Student: Which surface of the target does this binder cover? The target is a putative pterin-4-alpha-carbinolamine dehydratase from Spongiibacteraceae: MSEIAALSDTEVQARLESHNEWALQGSKLYRRLVFEDFVHAFGFMTQIAIVAEKIDHHPEWANVYRTVDIYLTTHEAGGVSERDFELLEKIEHLIGDR

The starting binder is an antibody Fv: VH: EVQLLESGGGVVQPGGSLRLSCAASGFTFSKYDMNWVRQAPGRGLEWVSAIGFKGDKTYYADSVKGRFTISRDNSKNTLYLQMNSLRAEDTAVYYCAKFPIPIVKSGGDKATAYWGQGTLVTVSS VL: DIVMTQSPLSLPVTPGEPASISCRSSQSLVSILGANELDWYLQKPGQSPQLLIYLVAFRYSGVPDRFSGSGSGTDFTLKISRVEAEDVGVYYCMQTLQYPFTFGQGTRLEIK

Here is the predicted structure of the unmutated complex.
């Protein structure tokens, strides 16, 4: 269960070159999303919740009005792991389908 | 091409008034909060005022509160700054600016920031 | 008002060498959302300010990857891994946590 290893900061930065809307922030992948209004923000969070539950990997996030801040990290690895990039890519897919 | 074009600067005596305009093009002006930032000659940047994208909320630096009024006309894509009771310390280049906000859009949601070239206000007797 | 303090105020650099600029805020820039509300701007000689980095670490479109930002709370850093002649100008940090928004006093980067 905890055999997932944390990626080094160098490995994370290299992966983020193809995901430039995300940044490494304090051992977490970070992205801010601002929606048209609250309903769109909350609706999008609901879509993420479905995919997060399917892969059993969940974001750390907060919402105020139309802003959603999303942090991805793997506590058992002590940082960012491949599991975080898996969820990142699901989130990007959901954004692209909009 | 995105453009922010300030106008209305000039030379005015202390106690006088000026109205600055900022004409916006190349983006959906009505979706974004807008700001005025000024820079006295040879000095650093100072934020002056902001207005919400709906025009219903306004904010001011203490140094200008009560003397300056920010407004916008979304039908004309124009931002305004009414400057009254001008003082020598208001002498500066005034910039119209849109700060970055990562609004989600289909096909990507990169934040954008835009600044005009500035308009000079000189308050001198 | 949140006071933003930059150091150094003057930064002469040999081309090809790294540079580092510090920005310290008088109070934490962490918002209720948990993000640090800190941006970096460059004003090249005779030009309007241009965005380099927003929300501490996001490089603005078109900004070379030799620019990077880091930090949290009250201490923030802009790094240039290899300074080029086109990097000359005055660098400003700015907080957008609360009104009035405030800038640091600026760091003048020059080629020596």
């Amino acid at each position: 269960m905890s055999e997932i290893a944390a990626l080094s900061d160098t490995e994370v930065q290299a992966r983020l070159e193809s995901h430039n809307e995300w940044a490494l922030q304090g051992s977490k992948l970070y992205r801010r999303l601002v929606f048209e209004d609250f309903v769109h923000a909350f609706g999008f969070m609901t879509q993420i919740a479905i995919v997060a539950e399917k892969i059993d990997h969940h974001p750390e996030w907060a919402n105020v009005y139309r802003t959603v801040d999303i942090y991805l990290t793997t506590h058992e690895a002590g940082g960012v792991s491949e599991r975080d990039f898996e969820l990142l890519e699901k989130i990007e897919h959901l954004i692209g389908d909009r | 091409e995105v453009q922010l074009l300030e106008s209305g600067g000039g030379v005015v005596q202390p106690g006088g008034s000026l109205r600055l305009s900022c004409a916006a093009s190349g983006f959906t002006f009505s979706k974004y909060d807008m700001n005025w930032v000024r820079q006295a000659p040879g000095r650093g940047l100072e934020w002056v005022s902001a207005i919400g994208f709906k025009g219903d909320k306004t904010y001011y630096a203490d140094s200008v509160k009560g003397r300056f009024t920010i407004s916008r006309d979304n039908s004309k894509n124009t931002l305004y700054l009414q400057m009254n009771s001008l003082r020598a310390e208001d002498t500066a280049v005034y910039y119209c600016a849109k700060f970055p906000i990562p609004i989600v859009k289909s096909g990507g949601d990169k934040a954008t920031a835009y600044w005009g070239q500035g308009t000079l206000v000189t308050v001198s007797s | 008002d949140i006071v933003m303090t930059q150091s150094p105020l003057s930064l002469p650099v040999t081309p090809g060498e790294p540079a580092s600029i510090s920005c310290r805020s008088s109070q934490s820039l962490v918002s209720i959302l948990g993000a640090n509300e800190l941006d970096w701007y460059l004003q090249k000689p005779g030009q309007s300010p241009q965005l380099l980095i927003y929300l501490v670490a996001f490089r603005y479109s078109g900004v070379p990857d030799r620019f990077s930002g880091s930090g949290s709370g009250t201490d923030f850093t802009l790094k240039i891994s290899r300074v080029e002649a086109e990097d000359v100008g005055v660098y400003y940090c700015m907080q957008t946590l609360q009104y009035p928004f405030t800038f640091g006093q600026g760091t003048r980067l020059e080629i020596k």

Tutor: It lies across several strands and their neighbouring loops. All structures and binding changes here are computed predictions, not measurements. Binder residues are marked heavy or light, and unmarked ones are the target's. Numbering runs sequentially along each chain, following no antibody scheme.

Student: Light L33, in CDR-L1, rests against A62, N63, V64, T67 and D69. Does light L33F strengthen the hold on the target?

Tutor: No, predicted binding gets far weaker. No reliable pose emerges, so I can only infer that the rigid ring fits this patch poorly.

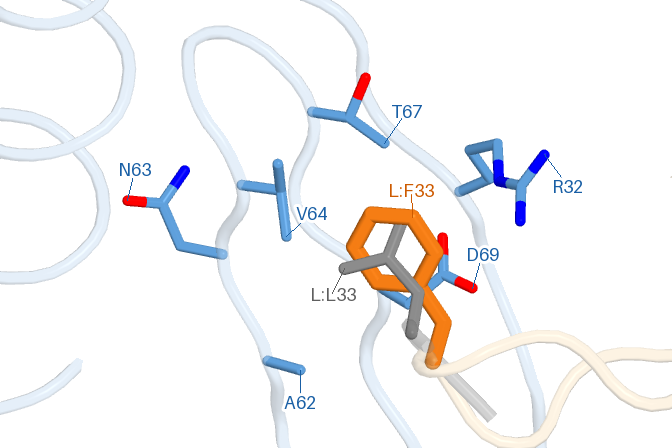
Light L33F near R32, A62, V64 and D69, with the old side chain gray, the new one orange and target residues blue. Here and below, any dashes link polar atoms that lie close in one sampled model; only those that persist from model to model count as bonds in the text.

Student: Heavy S106 grazes R98, and light N36 has no lasting contact. Does heavy S106N with light L33R/N36Q give a stronger partner than the baseline?

Tutor: No, a weaker one is predicted. Light R33 forms a salt bridge with D69 but sits near positive R32, while the other two make only faint contacts. Repulsion may outweigh the bridge, though no mutation is isolated.

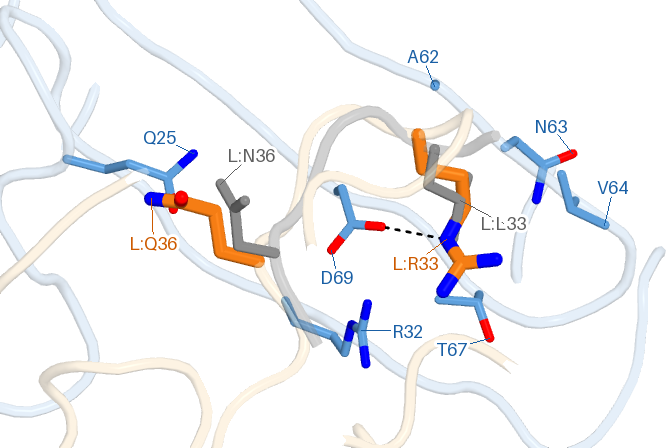
Light L33R/N36Q with Q25, R32, V64 and D69.

Student: Heavy D109, in CDR-H3, only brushes E21. Does heavy D109T make this a weaker binder?

Tutor: Not weaker; it is predicted to be stronger, and becomes the baseline. Threonine hydrogen-bonds to E21 and R31 and leans on target L33. Removing a negative charge near E21 probably lets the loop settle closer.

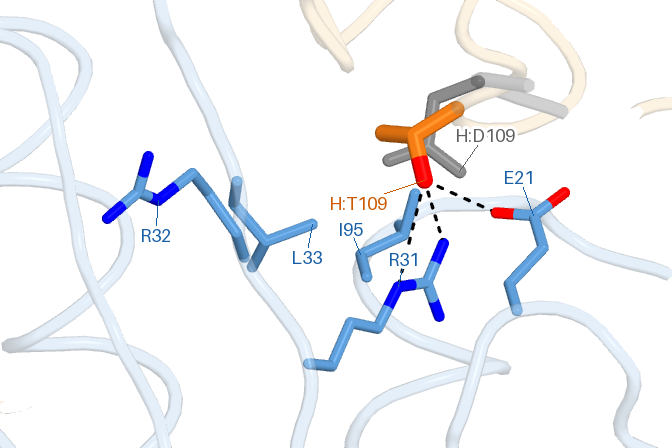
Heavy D109T with target E21, R31 and L33.

Student: Heavy G107 sits at the fringe, by G96. Does heavy G107V tighten the hold?

Tutor: No, modelled binding is much weaker, with no dependable pose to explain it. Perhaps the loop cannot accommodate a side chain that branches so near the backbone.

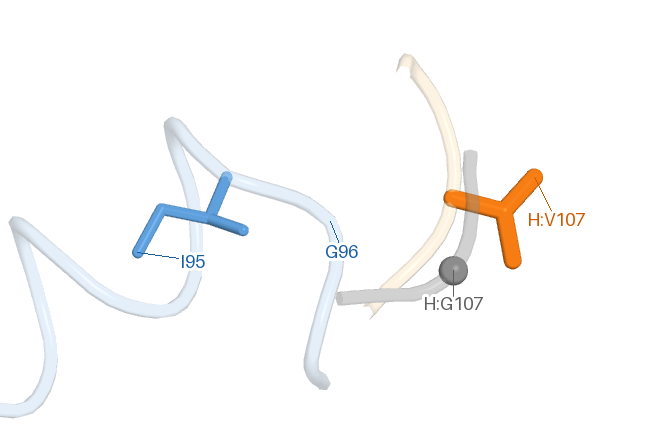
Heavy G107V beside I95 and G96.

Student: Light A35 just reaches Y30, R32, D69 and Y71. Could light A35V give the target a stronger partner?

Tutor: No, a far weaker one in the prediction. This candidate cannot be placed with confidence, but alanine's many neighbours suggest a space too tight for valine.

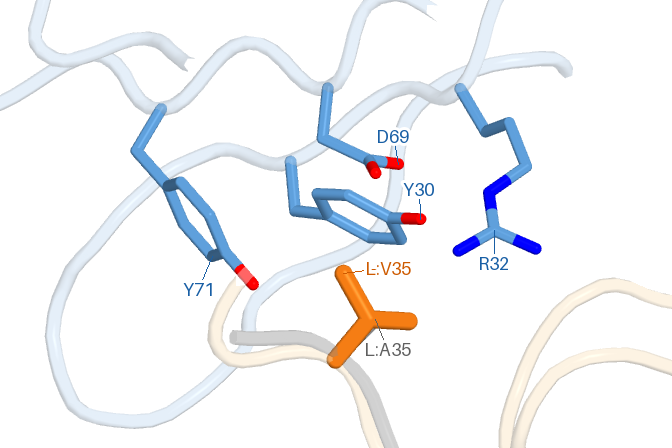
Light A35V among Y30, R32, D69 and Y71.

Student: Heavy V104 nestles against target L33 and F35 and shares a backbone hydrogen bond with V34. Does heavy V104Y weaken the binder?

Tutor: Yes, it is expected to bind more weakly. Tyrosine keeps the backbone bond and F35 and reaches I95, but leaves target L33, and heavy T109 loses a hydrogen bond to E21. The larger ring may displace the loop.

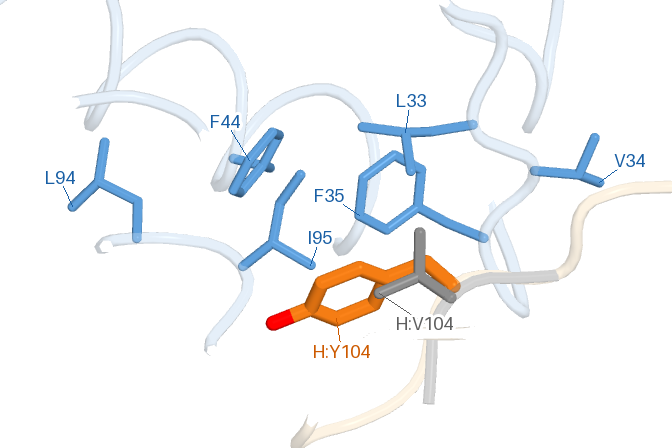
Heavy V104Y with target L33, V34, F35 and I95.

Student: Heavy I101 lies against V34. Does heavy I101P strengthen binding?

Tutor: No, computed binding falls sharply, and the pose is uncertain. Proline restricts the backbone, and placing one directly before heavy P102 may distort the stretch that pairs with V34.

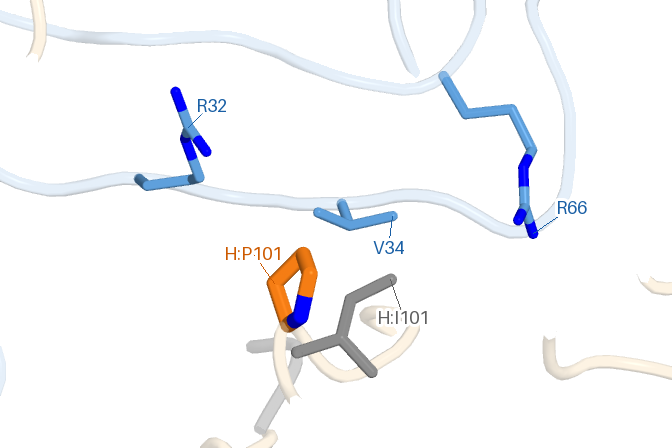
Heavy I101P near R32, V34 and R66.

Student: Heavy P102 itself presses on R32 and V34, with a backbone hydrogen bond to V34. Is heavy P102M a stronger partner than the baseline?

Tutor: No, a much weaker one is predicted. Methionine keeps R32 and the backbone bond but no longer packs against V34, although light A35 gains a backbone bond to Y71. Proline's ring probably supplies both a close fit and a preformed loop shape.

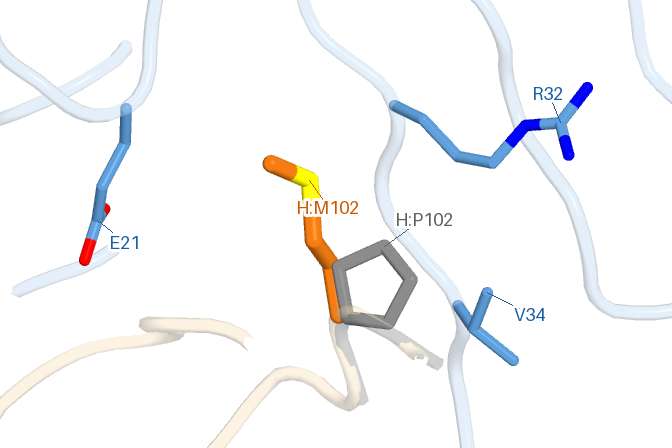
Heavy P102M with E21, R32 and V34.

Student: Back at light A35, with its glancing contacts around Y30 and Y71, does light A35W make a weaker binder?

Tutor: Yes, far weaker as modelled, and without a trustworthy pose. Together with valine, this suggests that a residue making little contact can still have little room to grow.

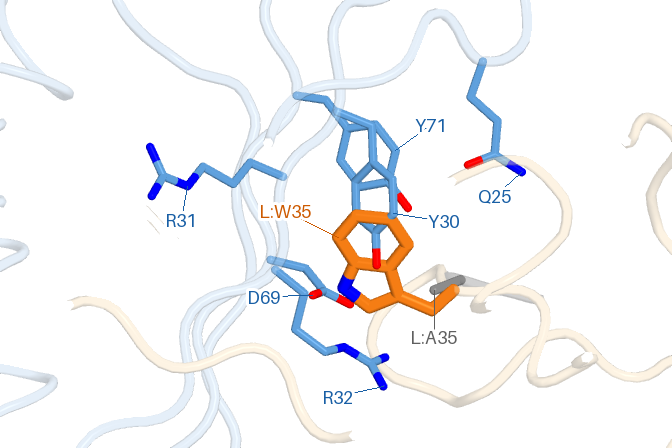
Light A35W laid onto the earlier design's pose, near Y30, R32, D69 and Y71.

Student: Heavy K31 skims R66, heavy G108 skims E21 and I95, and light L33 covers the patch around V64. Does heavy K31W/G108F with light L33T strengthen the hold?

Tutor: Yes, predicted binding strengthens, and all three mutations enter the baseline. Light T33 stays against A62 and V64, hydrogen-bonds to D69, and bonds through its backbone to Y71. The backbones of light G34 and light A35 gain bonds to Q25 and Y71 respectively. Heavy W31 only grazes R66, and heavy F108 grazes R98. A small polar residue plausibly seats CDR-L1 better, but the credit belongs to the combination.

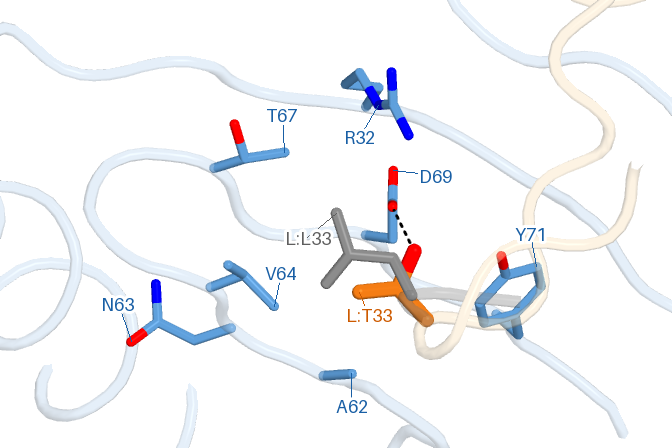
Light L33T with A62, V64, D69 and Y71.

Student: Heavy I101 still rests on V34. Does heavy I101Y offer a stronger partner than this new baseline?

Tutor: No, a weaker one by the prediction. Tyrosine keeps V34 and adds packing and a hydrogen bond with R66, but heavy T109 loses its bond to R31. The local gain may cost the loop its fit elsewhere.

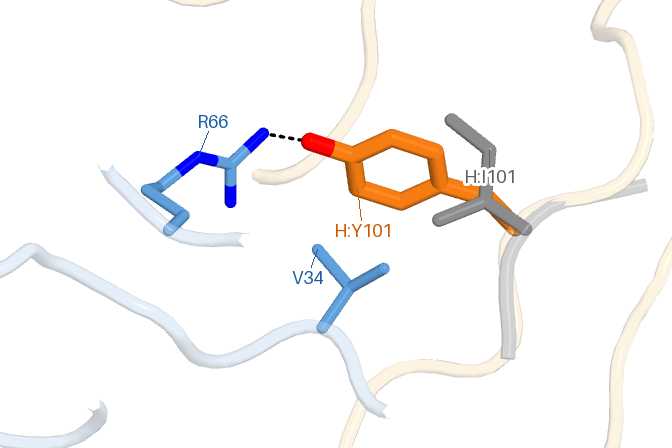
Heavy I101Y with V34 and R66.

Student: Heavy P102 contacts R32 and V34, light T33 bonds to D69 and Y71, and light E37 forms a salt bridge with R32. Does heavy P102I with light T33G/E37T weaken binding?

Tutor: Yes, the predicted loss is large. Heavy I102 retains only the backbone bond to V34, light G33 and light T37 hardly meet the target, and light G34 loses its bond to Q25. Light A35 now rests on Y30. Lost packing, hydrogen bonds and charge pairing could all contribute, in unknown shares.

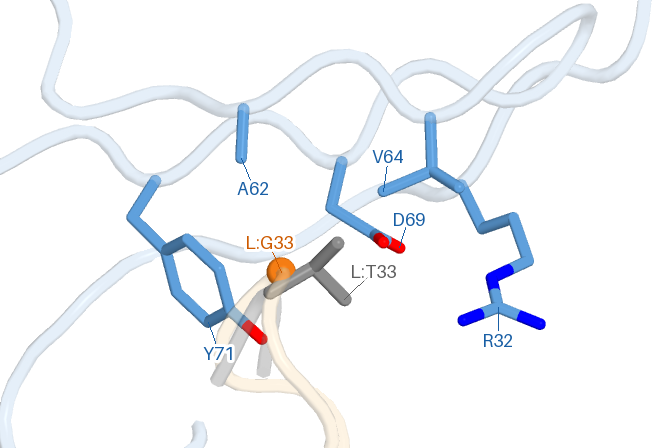
Light T33G with A62, V64, D69 and Y71.

Student: Light E37D shortens the side chain that pairs with R32. Does it strengthen the grip?

Tutor: No, modelled binding gets weaker. The salt bridge survives and light A35 settles on Y30, but the bond from light G34 to Q25 disappears. The shorter reach may pull CDR-L1 out of position.

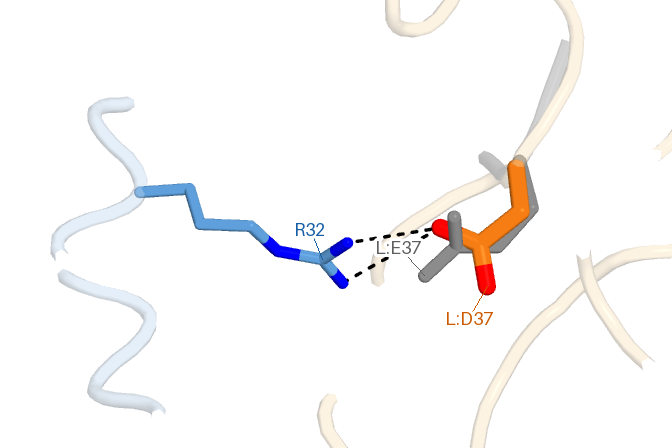
Light E37D beside R32.

Student: Light A57, in CDR-L2, scarcely meets A23. Would light A57I make a stronger partner?

Tutor: No, a roughly equivalent one is predicted, so the baseline stays. Isoleucine packs against A23 and Q25, while light G34 loses its bond to Q25. The two effects may cancel.

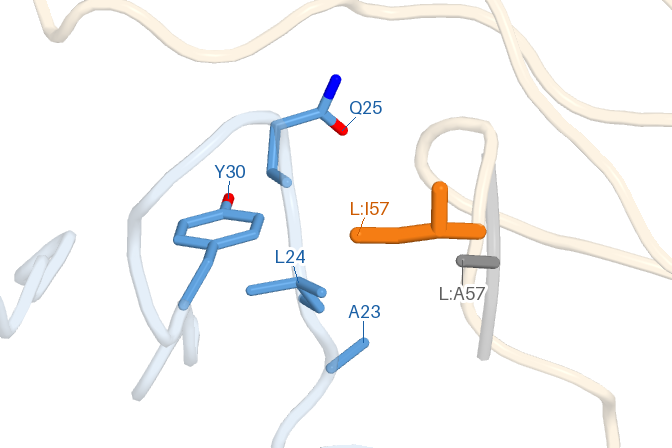
Light A57I with A23, Q25 and Y30.

Student: Heavy I101 touches V34, heavy G107 brushes I95 through R98, and light I32 grazes V64. Does heavy I101Y/G107R with light I32V make a weaker binder?

Tutor: Not weaker, just about equivalent in the prediction, and the baseline stands. Heavy Y101 again bonds to R66, and light V32 still grazes V64. Heavy R107 lies along E92 and I95, with backbone bonds to R31 and G96. Heavy K105 gains a backbone bond to R98, and heavy T109 switches to its backbone to hold R31. These gains may offset the tyrosine's cost, and they suggest that heavy position 107 need not be glycine.

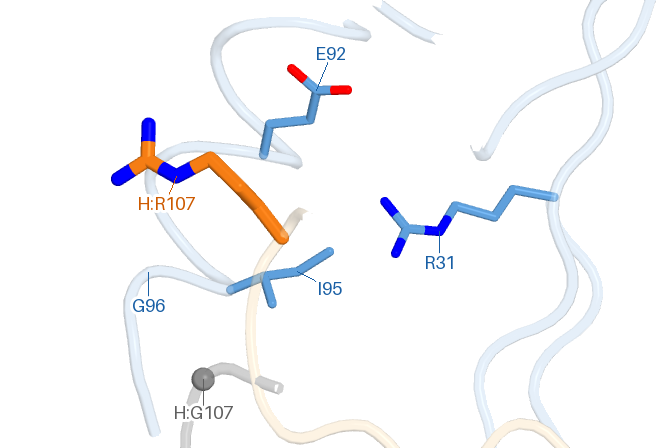
Heavy G107R, with the old binder laid onto the new pose, near R31, E92, I95 and G96.

Student: Which candidate comes out best overall?

Tutor: The one carrying heavy K31W/G108F/D109T and light L33T. It is predicted to bind far better than the start, with moderate confidence in its interface. Its sequence is: VH: EVQLLESGGGVVQPGGSLRLSCAASGFTFSWYDMNWVRQAPGRGLEWVSAIGFKGDKTYYADSVKGRFTISRDNSKNTLYLQMNSLRAEDTAVYYCAKFPIPIVKSGFTKATAYWGQGTLVTVSS VL: DIVMTQSPLSLPVTPGEPASISCRSSQSLVSITGANELDWYLQKPGQSPQLLIYLVAFRYSGVPDRFSGSGSGTDFTLKISRVEAEDVGVYYCMQTLQYPFTFGQGTRLEIK

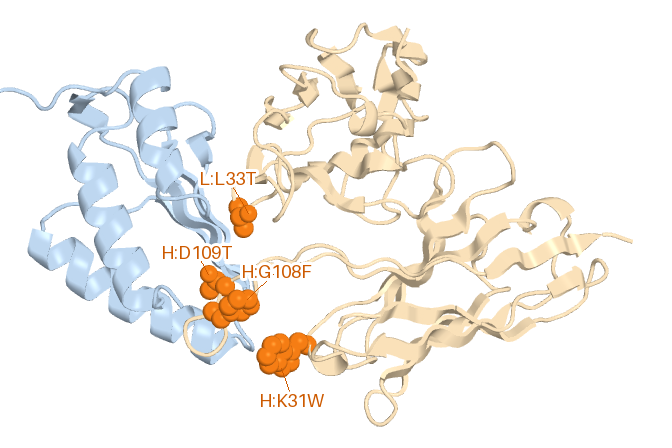
The whole final complex, with the target pale blue, the binder pale orange and side chains that differ from the start as orange spheres.

Student: What does this target want from a binder?

Tutor: The predictions favor compact nonpolar side chains from heavy I101 to heavy V104, with heavy P102 and heavy V104 bonding to the backbone of V34. They prefer threonine to aspartate at heavy 109, near R31. In CDR-L1 they favor alanine at light 35, glutamate at light 37 to reach R32 and, within its combination, threonine at light 33 against D69. Heavy F53 on Y65 and R66, heavy K105 paired with E36, and light L55 and light F58 around Y30 also carry the interface, though no candidate varies them.

The predictions argue against enlarging light A35, putting phenylalanine at light 33, replacing heavy P102, and introducing proline at heavy 101, tyrosine at heavy 104 or valine at heavy 107. A new contact tends to bring no predicted gain when it costs a hydrogen bond elsewhere.